# Redesigning a minibinder against a STAS domain protein

The target is a STAS domain protein from unclassified Methanothrix.

Target sequence: MEIINTSIQGIPVLAVTGRIDAVTAKELDSAICGIIKEKAATMVLDLKGVDYISSSGLRVLMAAQKSLRPLRCEICLTCLQPMVREVMEATGIAGLFTIHPDRKEAITALLHT

Starting minibinder: SKSKKEKKRKARIKALLVFRKIIKIIKKYLKKIKKNKKSKKKRINYIFYLLEVALAYIEYIILINQ

Backbone model:
């Protein structure tokens, strides 16, 4: 699993590639927590390169959303692959997140609010 | 407090709704396994994965309403 941490027009963007499993979910948690601790802000998680996310990975995202919402911030998701989208919709987890087709649309939406 | 009790009640209802959705999906996959033995291992693996994800969501619902 690889994580590229960048900033686009002041918005943190995490691009993840590979499988998010029980081991690599810890790495994702560290990256998200690092952004929150430095400066809590709405961020974009680009999942274009992610073909699988475990329950551990989803727990990381839900915990981050819980930490951000009191600060009026959130994690937005982009580019959900079919299997990831299917499981998130079937369980109802998708309703916890704003989901965009790609990072360009996510950034555009955040700049207009 | 009264607000805290209502949050817990809503959380329990929401958790039950998630559980009912997952049971419906599992019943569909079990029917398909009986019809097509060739994909049995794949469908069983997906059922366990779906259950693990659903449990994670139920735990989250309970946590945020305590």
């Amino acid at each position: 699993m690889e994580i590229i941490n960048t900033s686009i027009q002041g918005i943190p963007v995490l691009a993840v590639t590979g499988r998010i499993d029980a081991v690599t979910a810890k790495e994702l948690d560290s990256a998200i927590c690092g952004i929150i601790k430095e400066k809590a802000a709405t961020m974009v998680l680009d999942l274009k390169g992610v073909d699988y996310i475990s329950s551990s990975g989803l727990r990381v995202l839900m915990a981050a959303q819980k930490s951000l919402r009191p600060l009026r911030c959130e994690i937005c998701l982009t580019c959900l692959q079919p299997m990831v989208r299917e499981v998130m919709e079937a369980t109802g987890i998708a309703g916890l997140f704003t989901i965009h087709p790609d990072r360009k649309e996510a950034i555009t939406a955040l700049l207009h609010t | 407090s009264k607000s805290k009790k209502e949050k817990k009640r809503k959380a329990r209802i929401k958790a039950l709704l998630v559980f009912r959705k997952i049971i419906k999906i599992i019943k569909k996959y079990l029917k398909k396994i009986k019809k097509n033995k060739k994909s049995k291992k794949k469908r069983i693996n997906y059922i366990f994965y779906l259950l693990e994800v659903a449990l994670a969501y139920i735990e989250y619902i309970i946590l945020i309403n305590q």

All structures and binding effects here are model predictions, so experiments might show something different.

## 1. N45K

N45K is predicted to strengthen binding, and this mutant becomes the baseline, the design that further substitutions build on. Position 45 lies in the binder's second helix, where neither asparagine nor lysine keeps a lasting hold on the target. The contacts do not explain the gain.

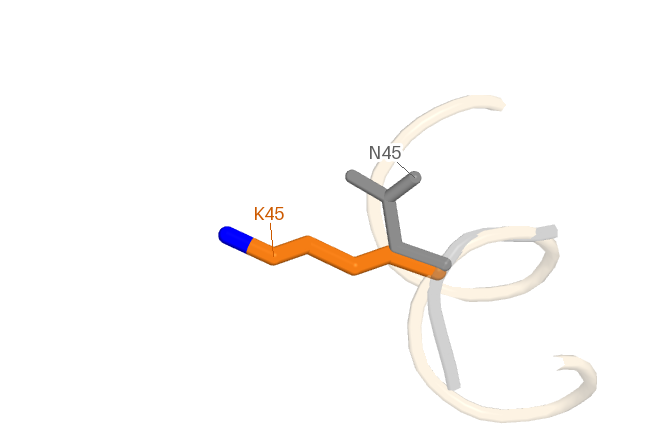
N45K, with the old side chain gray and the new one orange; target residues, blue in other close-ups, are too distant to appear. The close-ups each come from a single predicted structure, whose polar contacts are dashed; the text follows the consensus of the predictions, so the two can differ.

## 2. L55E

L55E leaves predicted binding essentially unchanged, so the baseline stays. Binder Leu55, in helix 2, only grazes target Arg59. Glutamate could in principle pair with that positive charge, but it forms no persistent contact.

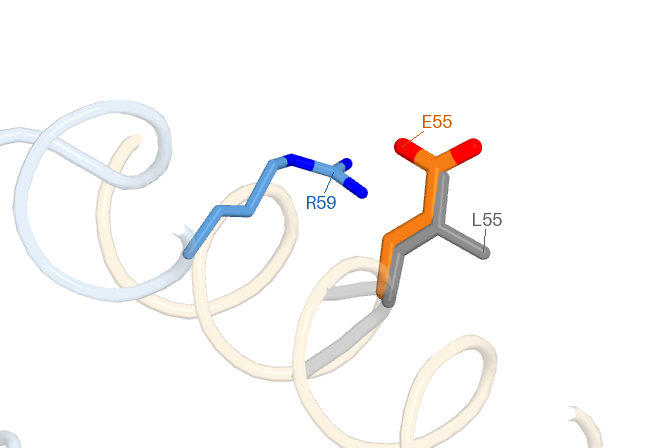
L55E beside target Arg59.

## 3. K42Y/Y49L

K42Y/Y49L brings a large predicted loss and is dropped. In helix 2, binder Tyr49 rests against target Tyr52, Met83 and Val87 and hydrogen-bonds to the backbone of target Ile53. Leucine keeps the packing but has no hydroxyl for the bond. Binder Lys21 also loses its hydrogen bond to target Ala90, while position 42 stays disengaged. The missing bonds may be costly in this setting, though the mutant cannot separate its two substitutions.

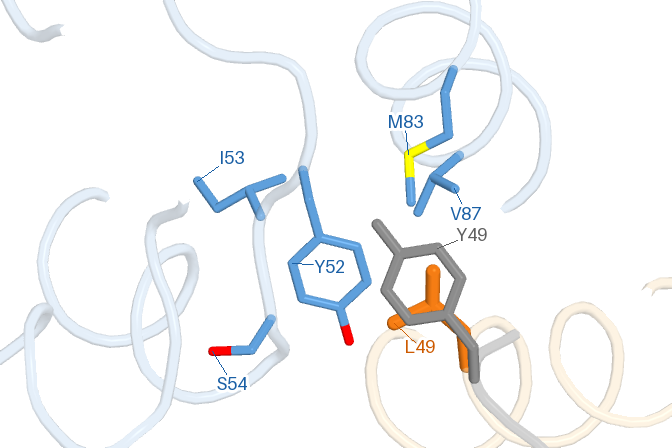
Y49L with target Tyr52, Ile53, Ser54, Met83 and Val87.

## 4. Y29N/I64E

Y29N/I64E is predicted to stabilize the complex, and both substitutions join the baseline. In helix 1, replacing binder Tyr29 removes a hydrogen bond to target Glu86, while binder Tyr46 gains packing against that glutamate and target Val87. Near the end of helix 2, binder Ile64 had leaned on target Lys66; its replacement forms a salt bridge with target Arg69. An acid plausibly suits this basic patch, but either substitution could be responsible.

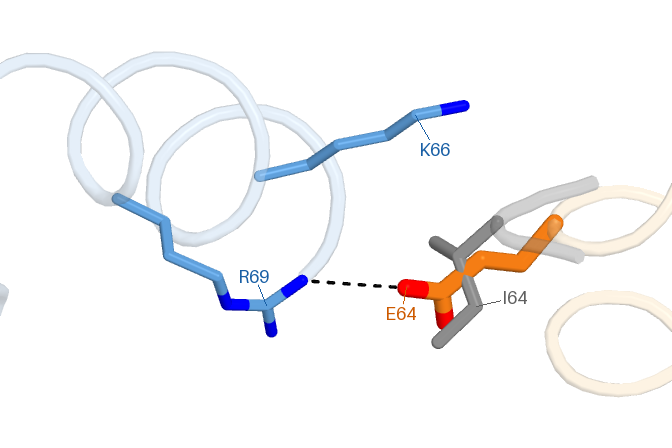
I64E with target Lys66 and Arg69.

## 5. K42Y/V53A

The predicted effect of K42Y/V53A is roughly neutral, and neither is kept. Binder Val53, in helix 2, nestles among target Leu58, Val87, Thr91 and Ile93, which the shorter alanine scarcely reaches. Meanwhile, binder Tyr42 and Lys45 pick up contact with target Met83. Packing gained in one place may offset packing lost in another.

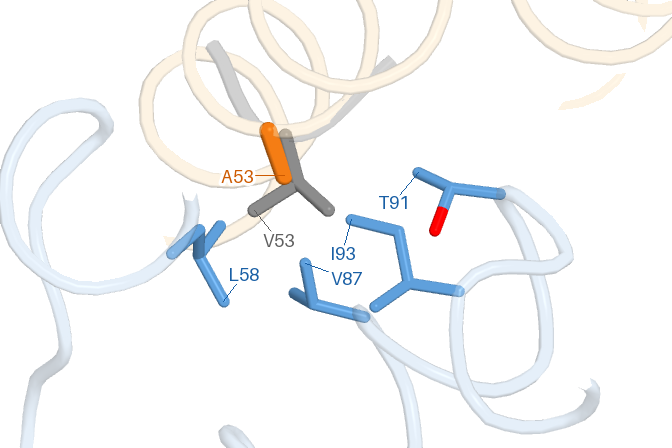
V53A among target Leu58, Val87, Thr91 and Ile93.

## 6. I22Q/L50Y/Y57F/E64K

I22Q/L50Y/Y57F/E64K is predicted to destabilize the complex severely and is discarded. In the baseline, binder Ile22 and Leu50 touch target Thr91, binder Tyr57 covers target Thr91, Gly92, Ile93 and Leu96, and binder Glu64 pairs with target Arg69. The mutant cannot be placed reliably, so its contacts are unknown. Disturbed packing around target Thr91 and a reversed charge beside the basic patch are both possible causes.

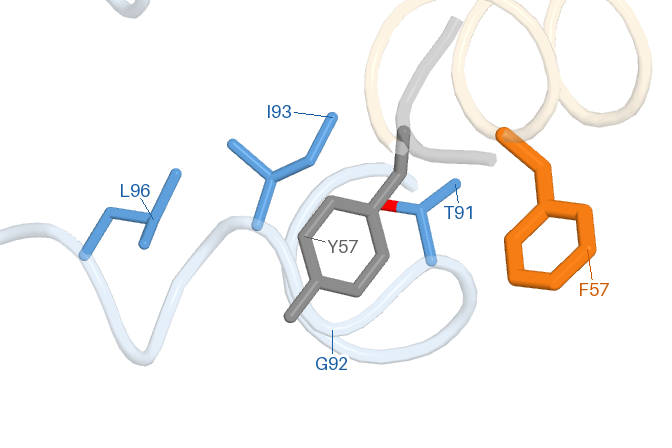
Y57F with target Thr91, Gly92, Ile93 and Leu96.

## 7. Y49L

With Y49L alone, predicted binding is much weaker, so the baseline keeps tyrosine. Leucine still meets target Tyr52, Met83 and Val87, but loses both the packing and the backbone hydrogen bond at target Ile53. Hydrogen bonds from binder Tyr46 to target Glu86 and from binder Glu52 to target Ser55 also disappear. A new salt bridge between binder Lys45 and target Asp51 evidently cannot compensate. In this sequence, tyrosine seems to anchor the binder to the loop around target Ile53.

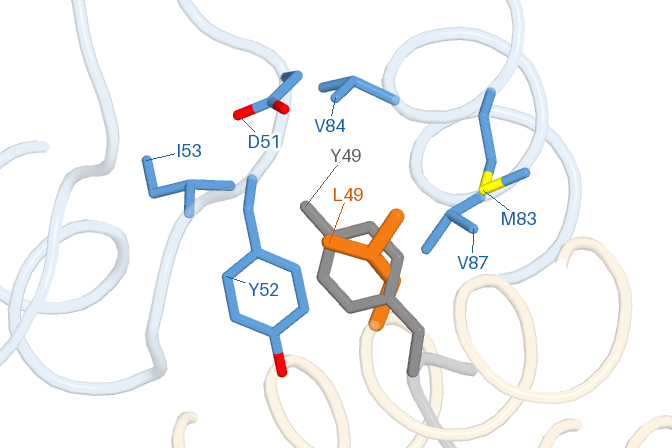
Y49L with target Asp51, Tyr52, Ile53, Met83, Val84 and Val87.

## 8. I25L

I25L is predicted to weaken binding and is not retained. Either side chain at this helix 1 position merely brushes target Ala90, so the cost may be indirect. Binder Lys21 loses its hydrogen bond to that alanine's backbone, and binder Tyr46 stops packing against target Glu86 and Val87. New contacts with target Arg59 and Lys66 apparently do not make up the difference.

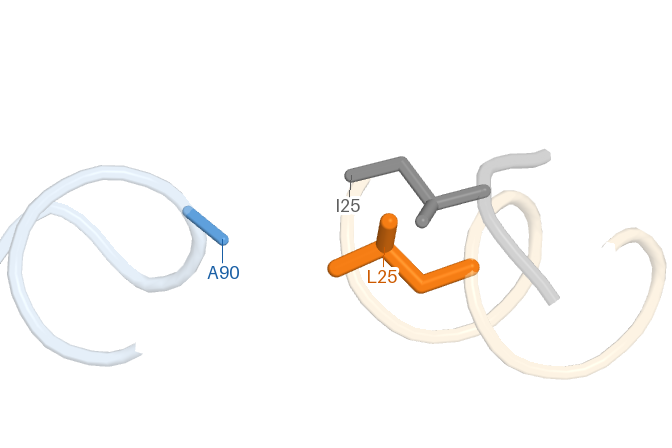
I25L next to target Ala90.

## 9. Y46L

For Y46L the predicted effect is negative, and the baseline stands. Binder Tyr46, in helix 2, lies across target Met83, Glu86 and Val87 and hydrogen-bonds to the glutamate. Leucine retains only the packing against target Glu86, although binder Leu50 now reaches target Val87. The broad aromatic ring probably covers this target helix better.

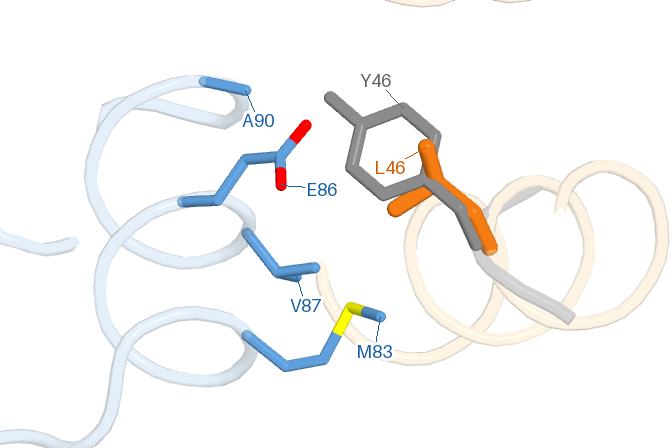
Y46L with target Met83, Glu86, Val87 and Ala90.

## 10. V18Q/Y57M

V18Q/Y57M is predicted to weaken binding greatly and is set aside. In helix 1, binder Val18 hardly reaches target Thr91, whereas glutamine packs against it and hydrogen-bonds to the backbone of target Ala90 and Thr91. In helix 2, binder Met57 keeps the tyrosine's contacts with target Gly92, Ile93 and Leu96 but loses Thr91. Binder Lys21 and Tyr46 also lose hydrogen bonds. Removing the ring or burying a polar amide could each outweigh the new bonds.

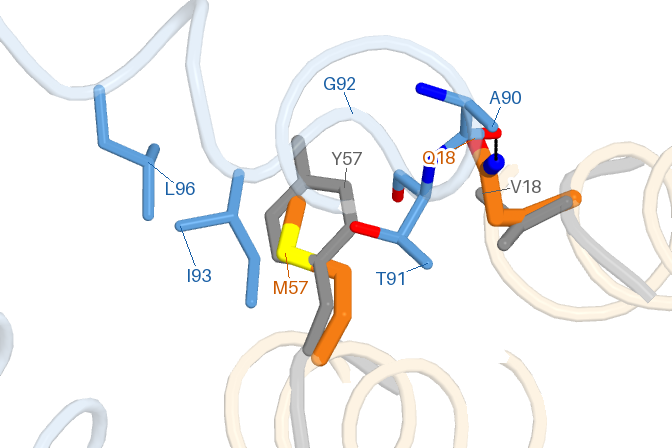
V18Q/Y57M with target Ala90, Thr91, Gly92, Ile93 and Leu96.

## 11. Y49K/L50K/A54D/E59Q

A large predicted loss follows Y49K/L50K/A54D/E59Q, leaving the baseline intact. This mutant puts charges on the face of helix 2 where binder Tyr49 meets a largely nonpolar patch and binder Leu50 and Ala54 sit by target Thr91. It also neutralizes binder Glu59, the salt-bridge partner of target Arg59. No dependable binding arrangement emerges, perhaps because burying those charges is too costly.

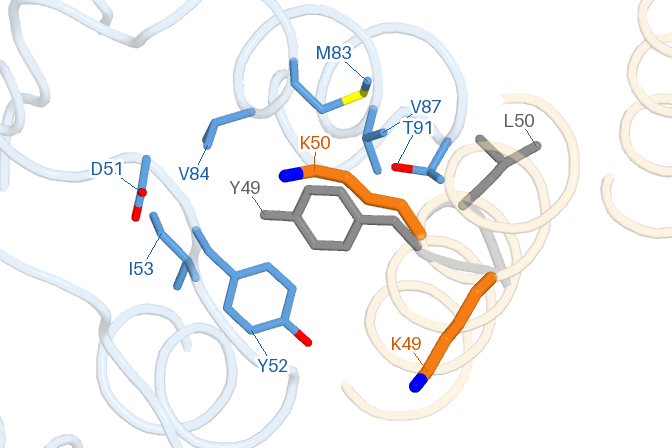
Y49K/L50K laid onto the baseline's pose, with target residues including Tyr52, Ile53, Met83, Val87 and Thr91.

## 12. K8R/I22V/K42Y/Y49L

K8R/I22V/K42Y/Y49L gives a predicted gain, and all four substitutions enter the baseline. Binder Leu49 lacks tyrosine's hydrogen bond, but this time it keeps the packing against target Tyr52, Ile53, Met83 and Val87 and adds Val84. Binder Tyr42 and Lys45 settle against target Met83, and the lysine pairs with target Asp51. In helix 1, position 8 remains out of contact and binder Val22 eases away from target Thr91.

Y49L was a large predicted loss both alone and with K42Y, so context matters. Leucine may work here because it seats more fully, but no single substitution can take the credit.

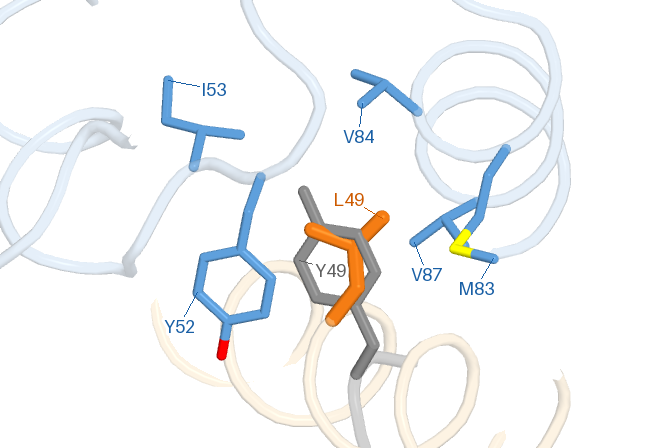
Y49L with target Tyr52, Ile53, Met83, Val84 and Val87.

## 13. Y60F

Y60F makes no appreciable difference to predicted binding and is not adopted. Late in helix 2, both rings lie against target Met62 and Leu96, suggesting that the hydroxyl contributes little.

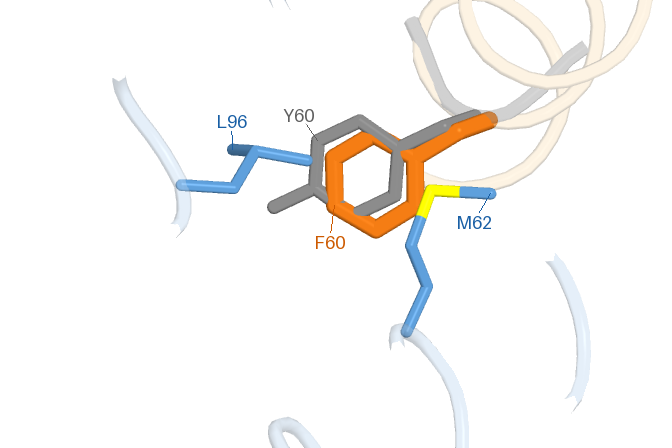
Y60F with target Met62 and Leu96.

## 14. V18W/E52W

Predicted binding is far weaker with V18W/E52W, which is rejected. Binder Glu52, in helix 2, had touched target Ser54 and hydrogen-bonded to the backbone and side chain of target Ser55. The binder now docks differently. Its Trp52 spreads from target Tyr52 to Thr91, while its Trp18 meets target Ser55, Arg59, Met62 and Ile93. The bulky rings make plenty of contact, but may be incompatible with the earlier fit.

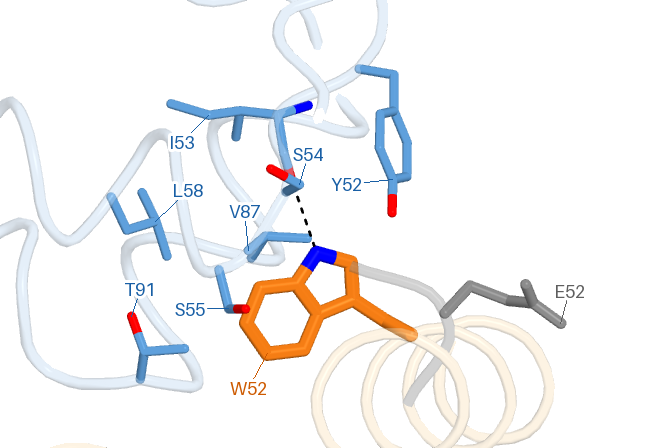
E52W, with the old binder laid onto the new pose, near target Tyr52, Ile53, Ser54, Ser55, Leu58, Val87 and Thr91.

## 15. L49E

L49E is predicted to destabilize the complex, so leucine stays. Glutamate touches and hydrogen-bonds to target Tyr52 but gives up target Ile53, Met83, Val84 and Val87. A carboxylate is probably a poor match for that hydrophobic cluster.

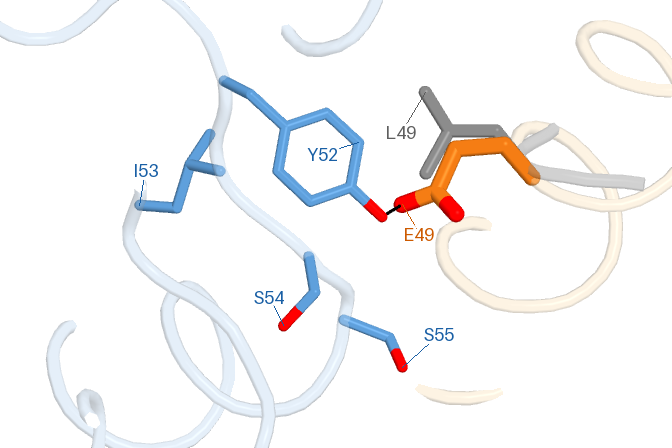
L49E, with the old binder laid onto the new pose, near target Tyr52, Ile53, Ser54 and Ser55.

## 16. E52M

E52M has a strongly negative predicted effect and is dropped. Methionine only skims target Ser55 and cannot reproduce glutamate's hydrogen bonds. The binder shifts: its Lys45 parts from target Asp51, and its Leu49 from target Ile53 and Val84. This single substitution suggests that binder Glu52 helps hold the neighbouring interface in position.

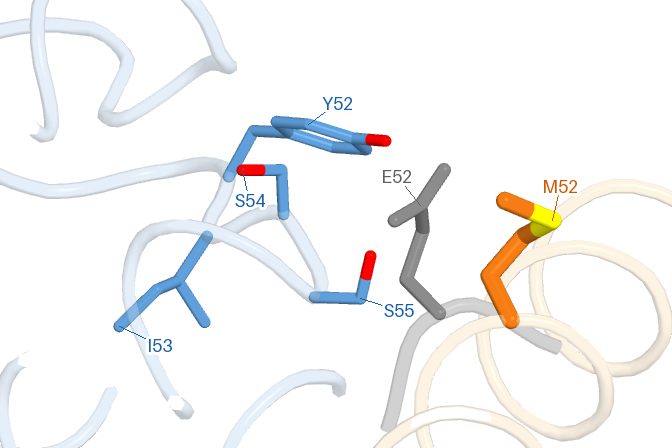
E52M with target Tyr52, Ile53, Ser54 and Ser55.

## 17. E52R/L55K

E52R/L55K is predicted to weaken binding, and the baseline is unchanged. Binder Arg52 loses glutamate's hydrogen bonds to target Ser55. Binder Leu55 had rested against that same serine, whereas lysine brings a positive charge close to target Arg59. Lost bonds and charge repulsion may both contribute, as may the broken salt bridge between binder Lys45 and target Asp51.

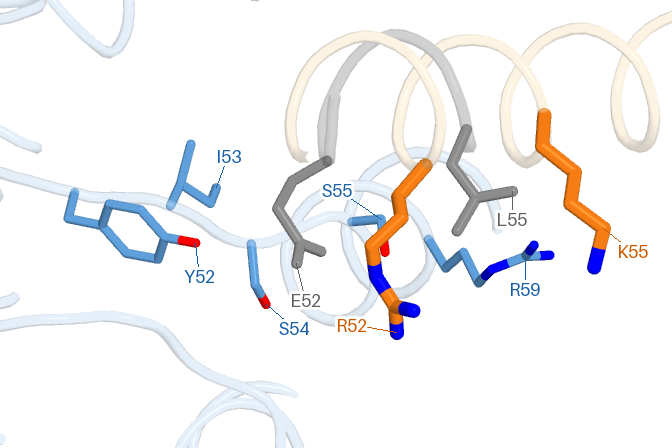
E52R/L55K with target Tyr52, Ile53, Ser54, Ser55 and Arg59.

## The final design

The best design is mutant 12, which carries K8R/I22V/Y29N/K42Y/N45K/Y49L/I64E relative to the start. Its predicted binding is much stronger than the starting minibinder's, and its interface is modelled with confidence.

Final sequence: SKSKKEKRRKARIKALLVFRKVIKIIKKNLKKIKKNKKSKKYRIKYIFLLLEVALAYIEYIILENQ

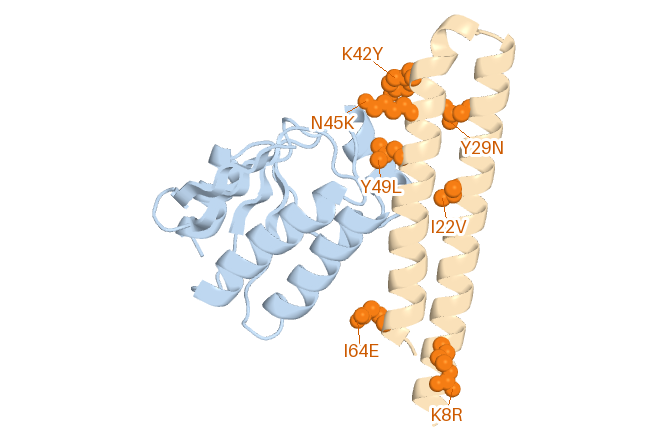
The final complex, with the target pale blue, the binder pale orange and the side chains that differ from the start as orange spheres.

## What this target wants from a binder

The predictions favor a hydrophobic face along binder helix 2. Binder Leu49 fits against target Tyr52, Ile53, Met83, Val84 and Val87, and binder Val53 against target Leu58, Val87, Thr91 and Ile93. Position 49 depends on context: tyrosine is favored in the backgrounds where leucine fails to reach target Ile53. Aromatic rings flank this core, with binder Tyr46 over target Met83, Glu86 and Val87, binder Tyr57 around target Gly92, and either tyrosine or phenylalanine at binder position 60 against target Met62 and Leu96.

Around that face, the predictions favor well-matched polar groups. The clearest is binder Glu52, hydrogen-bonded to target Ser55. In the final model, binder Lys45, Glu59 and Glu64 form salt bridges with target Asp51, Arg59 and Lys66 respectively, the last replacing the earlier pairing with target Arg69. Binder Lys21 adds a hydrogen bond from helix 1 to the backbone of target Ala90. The separate worth of these outer contacts is untested.

The predictions argue against charge at binder position 49, trading binder Tyr46 for leucine, and giving up the hydrogen bonds of binder Glu52. With less certainty, because the substitutions came in groups, they also disfavor replacing binder Tyr57, adding bulky rings that alter the docking, and placing positive charge near the target's basic residues.